User: The target is an Lrp/AsnC family transcriptional regulator from Streptomyces: MIRGYTAVIEDSRAGMLQAFIEIRLLGATDSDEIEGIAESIPEIEESHSIAGTSDALLKLRVRDVKHLQQVINAVRRTGKVEGTKTFIIMNTWTRATARAGTP

The starting minibinder is: HEEEEGAVILEVDMGPEPDEEFVRFLERFFRLFRRLLRLARRKRSPGAREVRRRVSRLRVSKRNPREAWALLTASYRRVAQ

In silico complex, binder last:
């Protein structure tokens, strides 16, 4: 029986910097282009189209702040965004779902 | 037993241009911020939780690096006392 293997893998990935980039597209840009932006940048793990004053929220994982800046620059260099806001994930809470199922 | 507190995100304005000095500042800022979060979790006091909530609403940018740092360090000292 192998114990602890999953924890080691999770710790390795959890040691990286995680962030969201909130995107506002230029007014003439088709919202379908959000997925293309995300696909072009391998550090982006999730793309969420959102309602409100911004168009999308991109979740990403990078090694450090320098790497984060590079990803932000890559997003800006697409020429399709009017503005970005960056949110660093400092701590995450996830509701534990009991897989065995008793409240 | 203690429940894990809610998610914490920190808004950062990286600005329109690359800035290595700001990158280095942010790395220092994040290290102290994480230390504050760990300390506040250990303290588990209402005061420590309130400080944690206040610092989590900061916006950090090139325009306010000294102000943001001063607030973070003062907050850390308050929790650590």
């Amino acid at each position: 029986m192998i114990r602890g293997y999953t924890a080691v893998i999770e710790d390795s990935r959890a040691g990286m910097l995680q962030a969201f980039i909130e995107i506002r597209l230029l007014g003439a840009t088709d919202s379908d282009e959000i997925e293309g932006i995300a696909e072009s940048i391998p550090e982006i793990e999730e793309s969420h189209s959102i309602a409100g004053t911004s168009d999308a929220l991109l979740k990403l994982r990078v090694r450090d702040v320098k790497h984060l800046q590079q990803v932000i620059n890559a997003v800006r260099r697409t020429g399709k965004v009017e503005g970005t806001k960056t949110f660093i994930i400092m701590n995450t809470w996830t509701r534990a779902t009991a897989r065995a199922g008793t409240p | 037993h203690e429940e894990e507190e809610g998610a914490v995100i920190l808004e950062v304005d990286m600005g329109p241009e690359p800035d290595e000095e700001f990158v280095r500042f942010l790395e220092r800022f994040f290290r102290l911020f994480r230390r504050l979060l760990r300390l506040a979790r250990r303290k588990r006091s209402p005061g420590a939780r309130e400080v944690r909530r206040r610092v989590s609403r900061l916006r950090v940018s090139k325009r306010n690096p000294r102000e943001a740092w001063a607030l973070l360090t003062a907050s850390y000292r308050r929790v650590a006392q």

Where does the binder sit?

Advisor: Every structure and binding effect described here is computed, not measured. The binder's first strand pairs with a target strand through backbone hydrogen bonds, joining binder V8 to target M90 and N91, L10 to I88, and V12 to T86. In the following loop, binder M14 rests on Q69 and I72 of a target helix. The binder's first helix covers target V65 with V23, L26, E27 and F30, and target M90 with F30, F33, R34 and L37. Each variant is compared with the template, meaning the best design so far.

User: Does the E5Q, A7I, P16V variant bind the target more tightly than the starting design does?

Advisor: No, it is predicted to bind about as tightly. All three mutations lie in binder loops. A7 only grazes target N91, T92 and W93, whereas the larger I7 reaches the hydrophobic side chains of target F20 and I89. Binder Q5 stays at the fringe near target W93, and V16 only brushes target N73 and R76. The added packing brings no net gain in this combination, so the template stays.

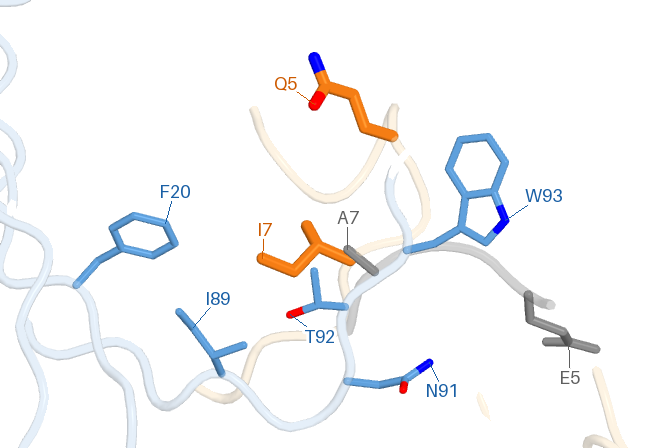
A7I and E5Q near target F20, I89 and W93, with old side chains in gray, new ones in orange and target residues in blue. In every panel, a dashed line is a polar contact in that particular model; the discussion ignores those that don't recur across predictions.

User: Does M14E give this binder better affinity than the template has?

Advisor: No, its predicted affinity is far poorer. Binder M14 lies against target Q69 and I72, and with glutamate in this loop position the complex cannot be placed reliably, so there are no new contacts to read. A likely cause is the cost of pulling a charged group out of water onto a largely nonpolar patch. M14 is retained.

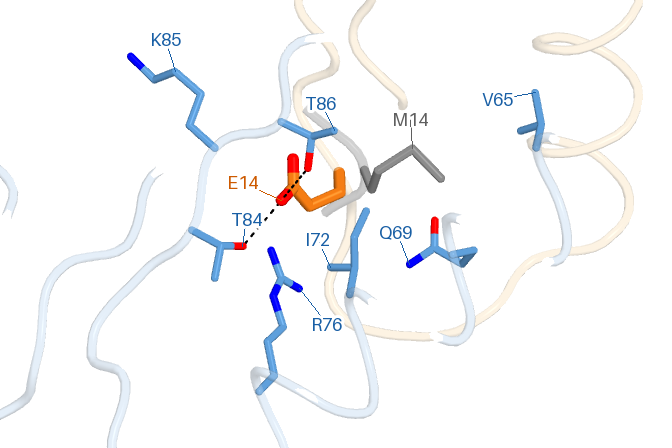
M14E with target V65, Q69, I72, R76 and T86.

User: Quick question: does A7F make the binder bind the target better?

Advisor: No, modelled binding stays about the same. The alanine's faint contacts around target N91 give way to a ring resting on target F20. Both isoleucine and phenylalanine reach F20 from this loop without a benefit, which suggests that packing from position 7 is worth little. The mutation is not kept.

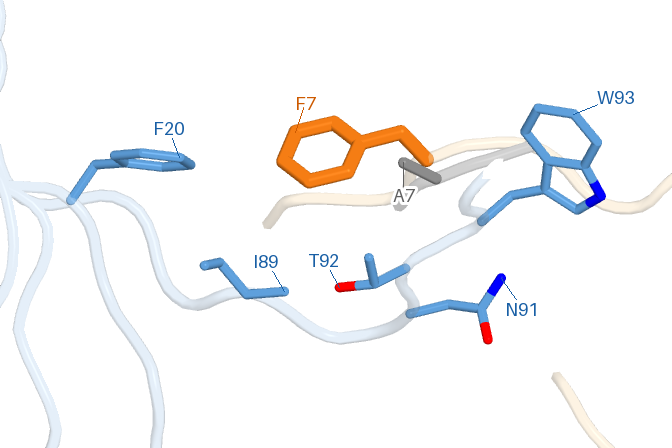
A7F with target F20, I89, N91, T92 and W93.

User: Verdict on I9V, V12L and F33A together?

Advisor: Detrimental, by prediction. On the binder strand, V9 keeps the isoleucine's contacts with target F87 and I89 and adds F20 and I88. Binder L12 preserves the backbone bond to target T86 and the contact with I88, and now also leans on T86. In the first helix, F33A all but removes a contact with target M90. Uncovering that methionine may outweigh the extra strand contacts, but no mutation is isolated here. All three are dropped.

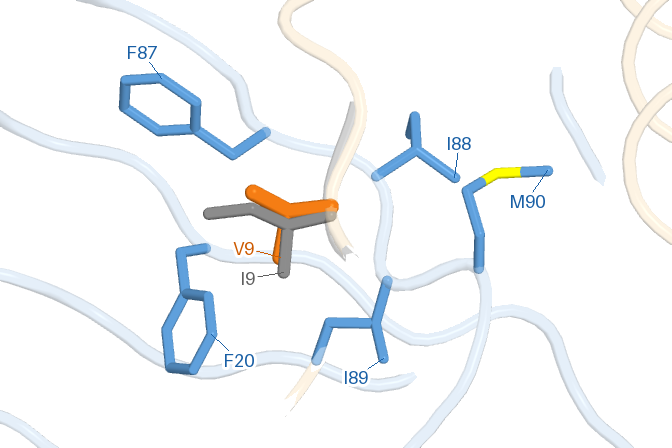
I9V with target F20, F87, I88, I89 and M90.

User: Does the R34Y, R52M, R59L variant bind more tightly than the template does?

Advisor: No, it is expected to bind less tightly. In the first helix, R34 lies on target M90, while Y34 meets target G15 and L17 and hydrogen-bonds to the backbone of I89. R52M, in the second helix, gives up a light touch on target N91, and R59L brings a previously unengaged loop position onto target M90.

Other contacts shift too. Binder V12 gains target T86, binder M14 gains target L68 and a backbone hydrogen bond to R76, and binder V23 leaves target V65. These mixed changes do not clearly explain the decline, and the template is unchanged.

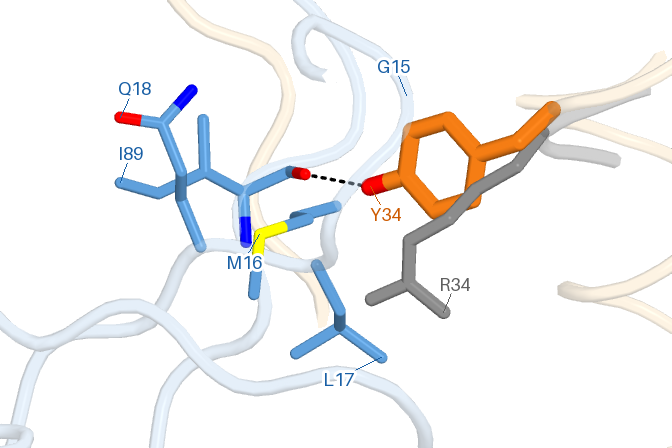
R34Y with target G15, L17 and I89, the old binder overlaid on the new pose.

User: Do E4D, V8K and E11F give better affinity than the template has?

Advisor: No, the computed affinity is much poorer, and no dependable bound arrangement emerges. In the template, loop residue E4 has no lasting target contact, strand residue E11 lies on target F87, and V8 both pairs with and packs against target M90 and N91. A lysine there might disturb the strand pairing by putting charge beside M90, though the other mutations could share the blame. None is carried forward.

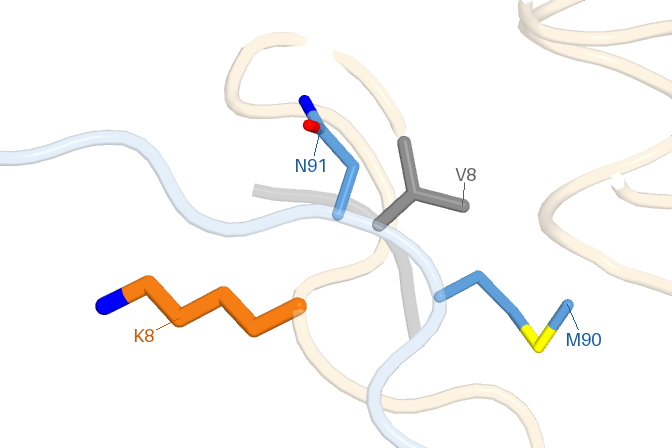
V8K with target M90 and N91, the variant overlaid on the earlier design's pose.

User: Does R59G make the binder bind better?

Advisor: No, it is predicted to bind worse. Neither arginine nor glycine holds a stable target contact from this loop, so contacts do not account for the result. Glycine allows more backbone freedom and may loosen the binder's own fold. R59 stays.

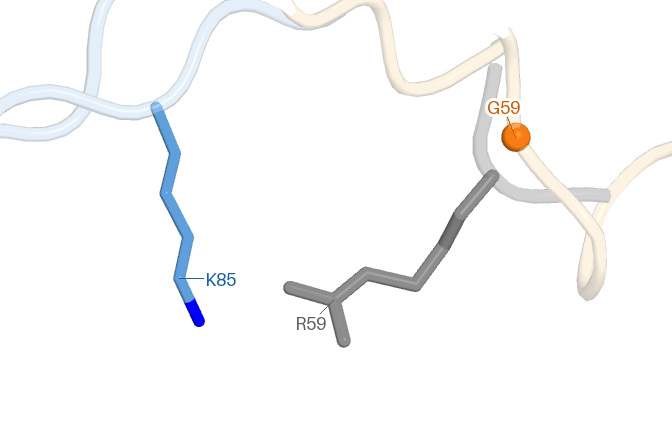
R59G with target K85.

User: Verdict on F30L?

Advisor: Beneficial, according to the prediction. From the first helix, F30 touches target V65, I88 and M90. L30 keeps I88 and M90 and trades V65 for target L17. Meanwhile binder I9 loses target I89, and binder R34 loses target M90. The gain therefore seems to come from fit, with a smaller, branched hydrophobic side chain perhaps settling onto this surface more easily than a rigid ring. This variant becomes the template.

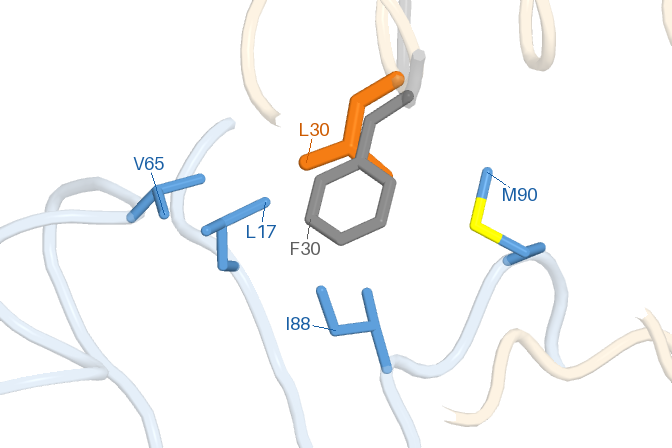
F30L with target L17, V65, I88 and M90.

User: Does the A7P, M14L, V23I variant bind more tightly than this new template does?

Advisor: Yes, it is modelled as binding more tightly. Binder L14 keeps the methionine's contacts with target Q69 and I72, extends to V65 and L68, and makes a backbone hydrogen bond to R76. Binder I23 covers target V65 and K66 as the valine does, and P7, like the alanine, only skims target N91.

The loop after the strand also resettles. Binder G15 switches its backbone hydrogen bond from target R76 to Q69, and binder P16 gains one to target N73. Binder E20 forms a salt bridge with target K66. Leucine may seat the loop more snugly on the target helix, but the credit belongs to the set, and all three mutations enter the template.

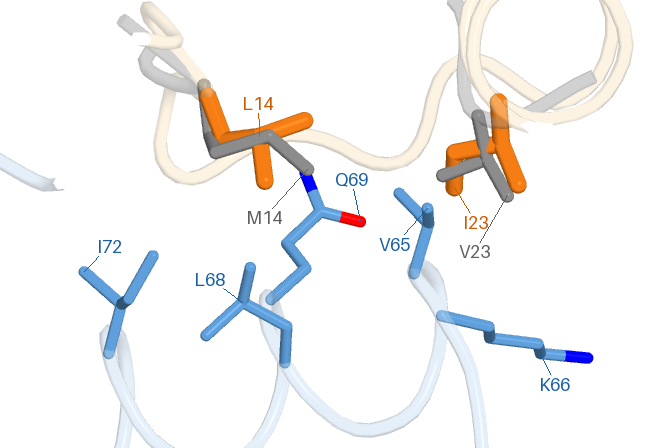
M14L and V23I with target V65, K66, L68, Q69 and I72.

User: Does I9L give better affinity than the template has?

Advisor: Yes, better predicted affinity. In the current template, strand residue I9 rests only on target F87, whereas L9 also reaches F20 and I89. Leucine branches one carbon farther from the backbone, which probably helps it spread over this hydrophobic patch. The earlier V9 reaches these residues too, but its accompanying mutations obscure its own effect. I9L is carried forward.

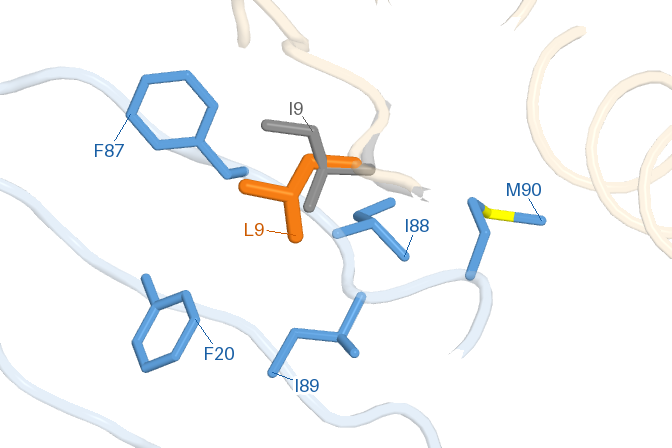
I9L with target F20, F87, I88, I89 and M90.

User: Quick question: does E3Q improve binding?

Advisor: No, computed binding stays about the same. Position 3 is in the loop at the binder's N-terminus, and neither side chain engages the target consistently. Its negative charge appears unimportant, and the template keeps E3.

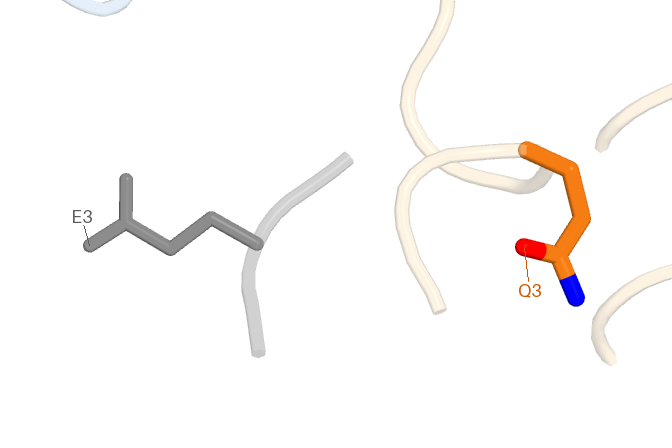
E3Q with the old binder overlaid on the new pose and no target residue near enough to draw.

User: Verdict on E3A?

Advisor: Neutral, as predicted binding goes. Alanine, like glutamate, finds no regular partner on the target, so shortening the side chain seems to remove nothing the interface uses. The template stays.

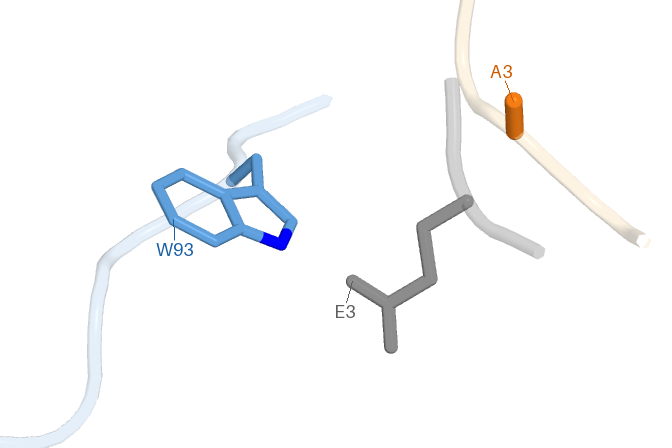
E3A with target W93.

User: Does the E3M variant bind more tightly than the template does?

Advisor: No, it is expected to bind about as tightly. Unlike glutamate, methionine does settle against target W93. A contact made from a presumably mobile chain end may repay little more than the cost of holding that end still. E3M is not adopted.

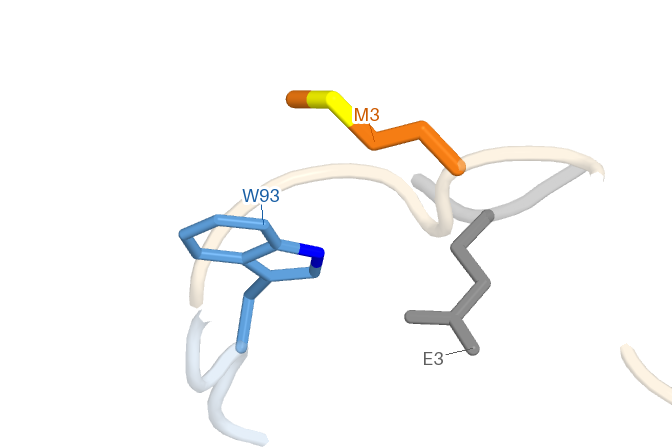
E3M with target W93.

User: Does R52L give the binder better affinity?

Advisor: No, the modelled affinity is about equal. R52, in the second helix, only brushes target N91, and leucine has no persistent contact. Binder L30 also slips off target L17, apparently at little cost. Position 52 looks peripheral, and the arginine remains.

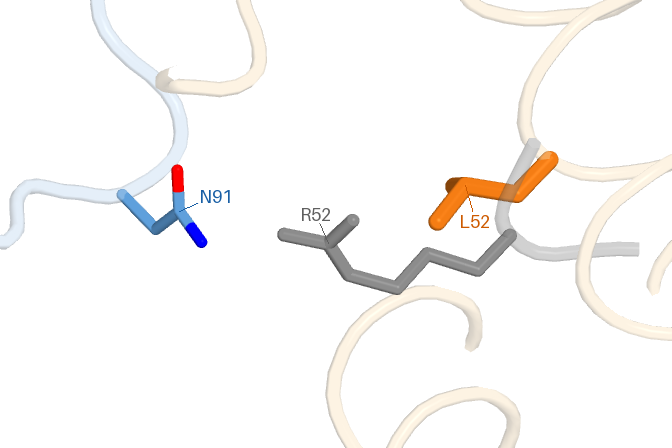
R52L with target N91.

User: Does E17R make the binder bind the target better?

Advisor: No, predicted binding hardly changes. Loop residue E17 makes a backbone hydrogen bond to target Q69, which R17 merely grazes. Binder L14 picks up a backbone bond to Q69 instead, while losing its bond to target R76 and its packing on I72. The loop seems to exchange one workable arrangement for another, and the template keeps E17.

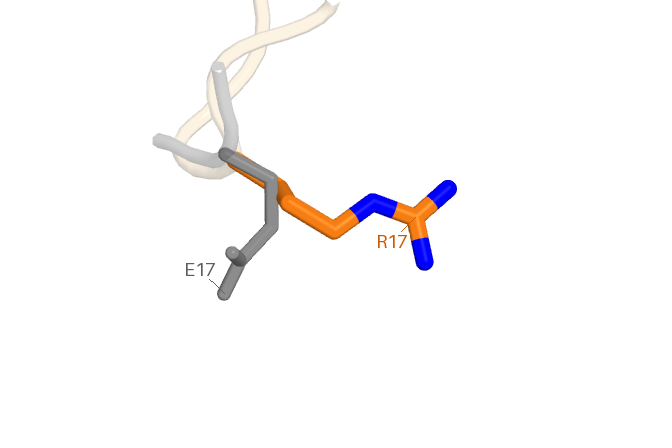
E17R, with no target residue close enough to draw.

User: Verdict on E27L?

Advisor: Detrimental in the prediction. E27, in the first helix, lies against target V65 and hydrogen-bonds to its backbone, despite sitting near the like charge of target D64. Leucine keeps the packing and removes that repulsion, but cannot make the hydrogen bond. Binder L30 also loses target L17, yet the same loss is tolerated with R52L, so the missing hydrogen bond is the likelier cause. E27 is retained.

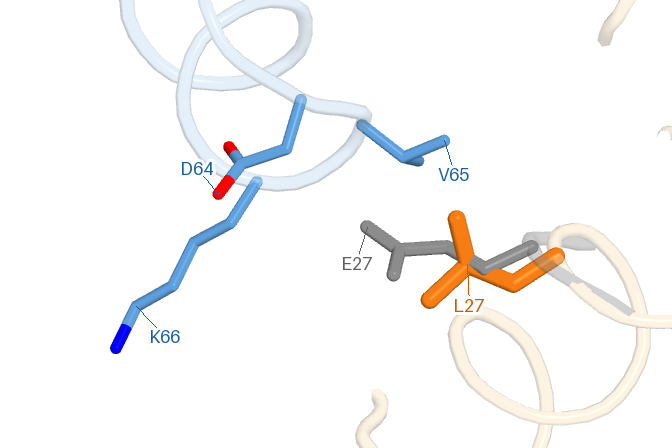
E27L with target D64, V65 and K66.

User: Which design is best overall?

Advisor: The template carrying A7P, I9L, M14L, V23I and F30L has a confidently modelled interface and is predicted to bind far better than the starting design. Its sequence is: HEEEEGPVLLEVDLGPEPDEEFIRFLERFLRLFRRLLRLARRKRSPGAREVRRRVSRLRVSKRNPREAWALLTASYRRVAQ

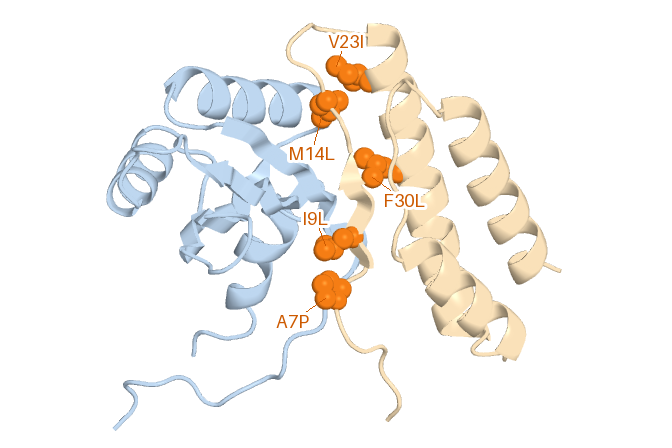
The whole final complex, with the target in pale blue, the binder in pale orange and side chains that differ from the start as orange spheres.

User: What does this target want from a binder?

Advisor: The predictions favor a strand that pairs with target T86, I88 and M90 through binder V12, L10 and V8, surrounded by well-fitted hydrophobic side chains. Leucine has the clearest support at binder position 9, against target F20, F87 and I89, and at position 30, against target L17, I88 and M90. On the target helix, they favor binder L14 and I23, supported only as a set with P7, along with backbone hydrogen bonds from the loop. Binder L26 and F33 cover target V65 and M90, respectively, and position 27 appears to need a side chain such as glutamate that can bond to the backbone of target V65.

They disfavor glutamate at binder position 14, leucine at 27 and glycine at 59. V8K, F33A and R34Y deserve caution, although each appears only in combination. Extra hydrophobic contact from positions 3 and 7 brings no predicted gain, so fit within the central interface seems to matter more than added contact at its edge.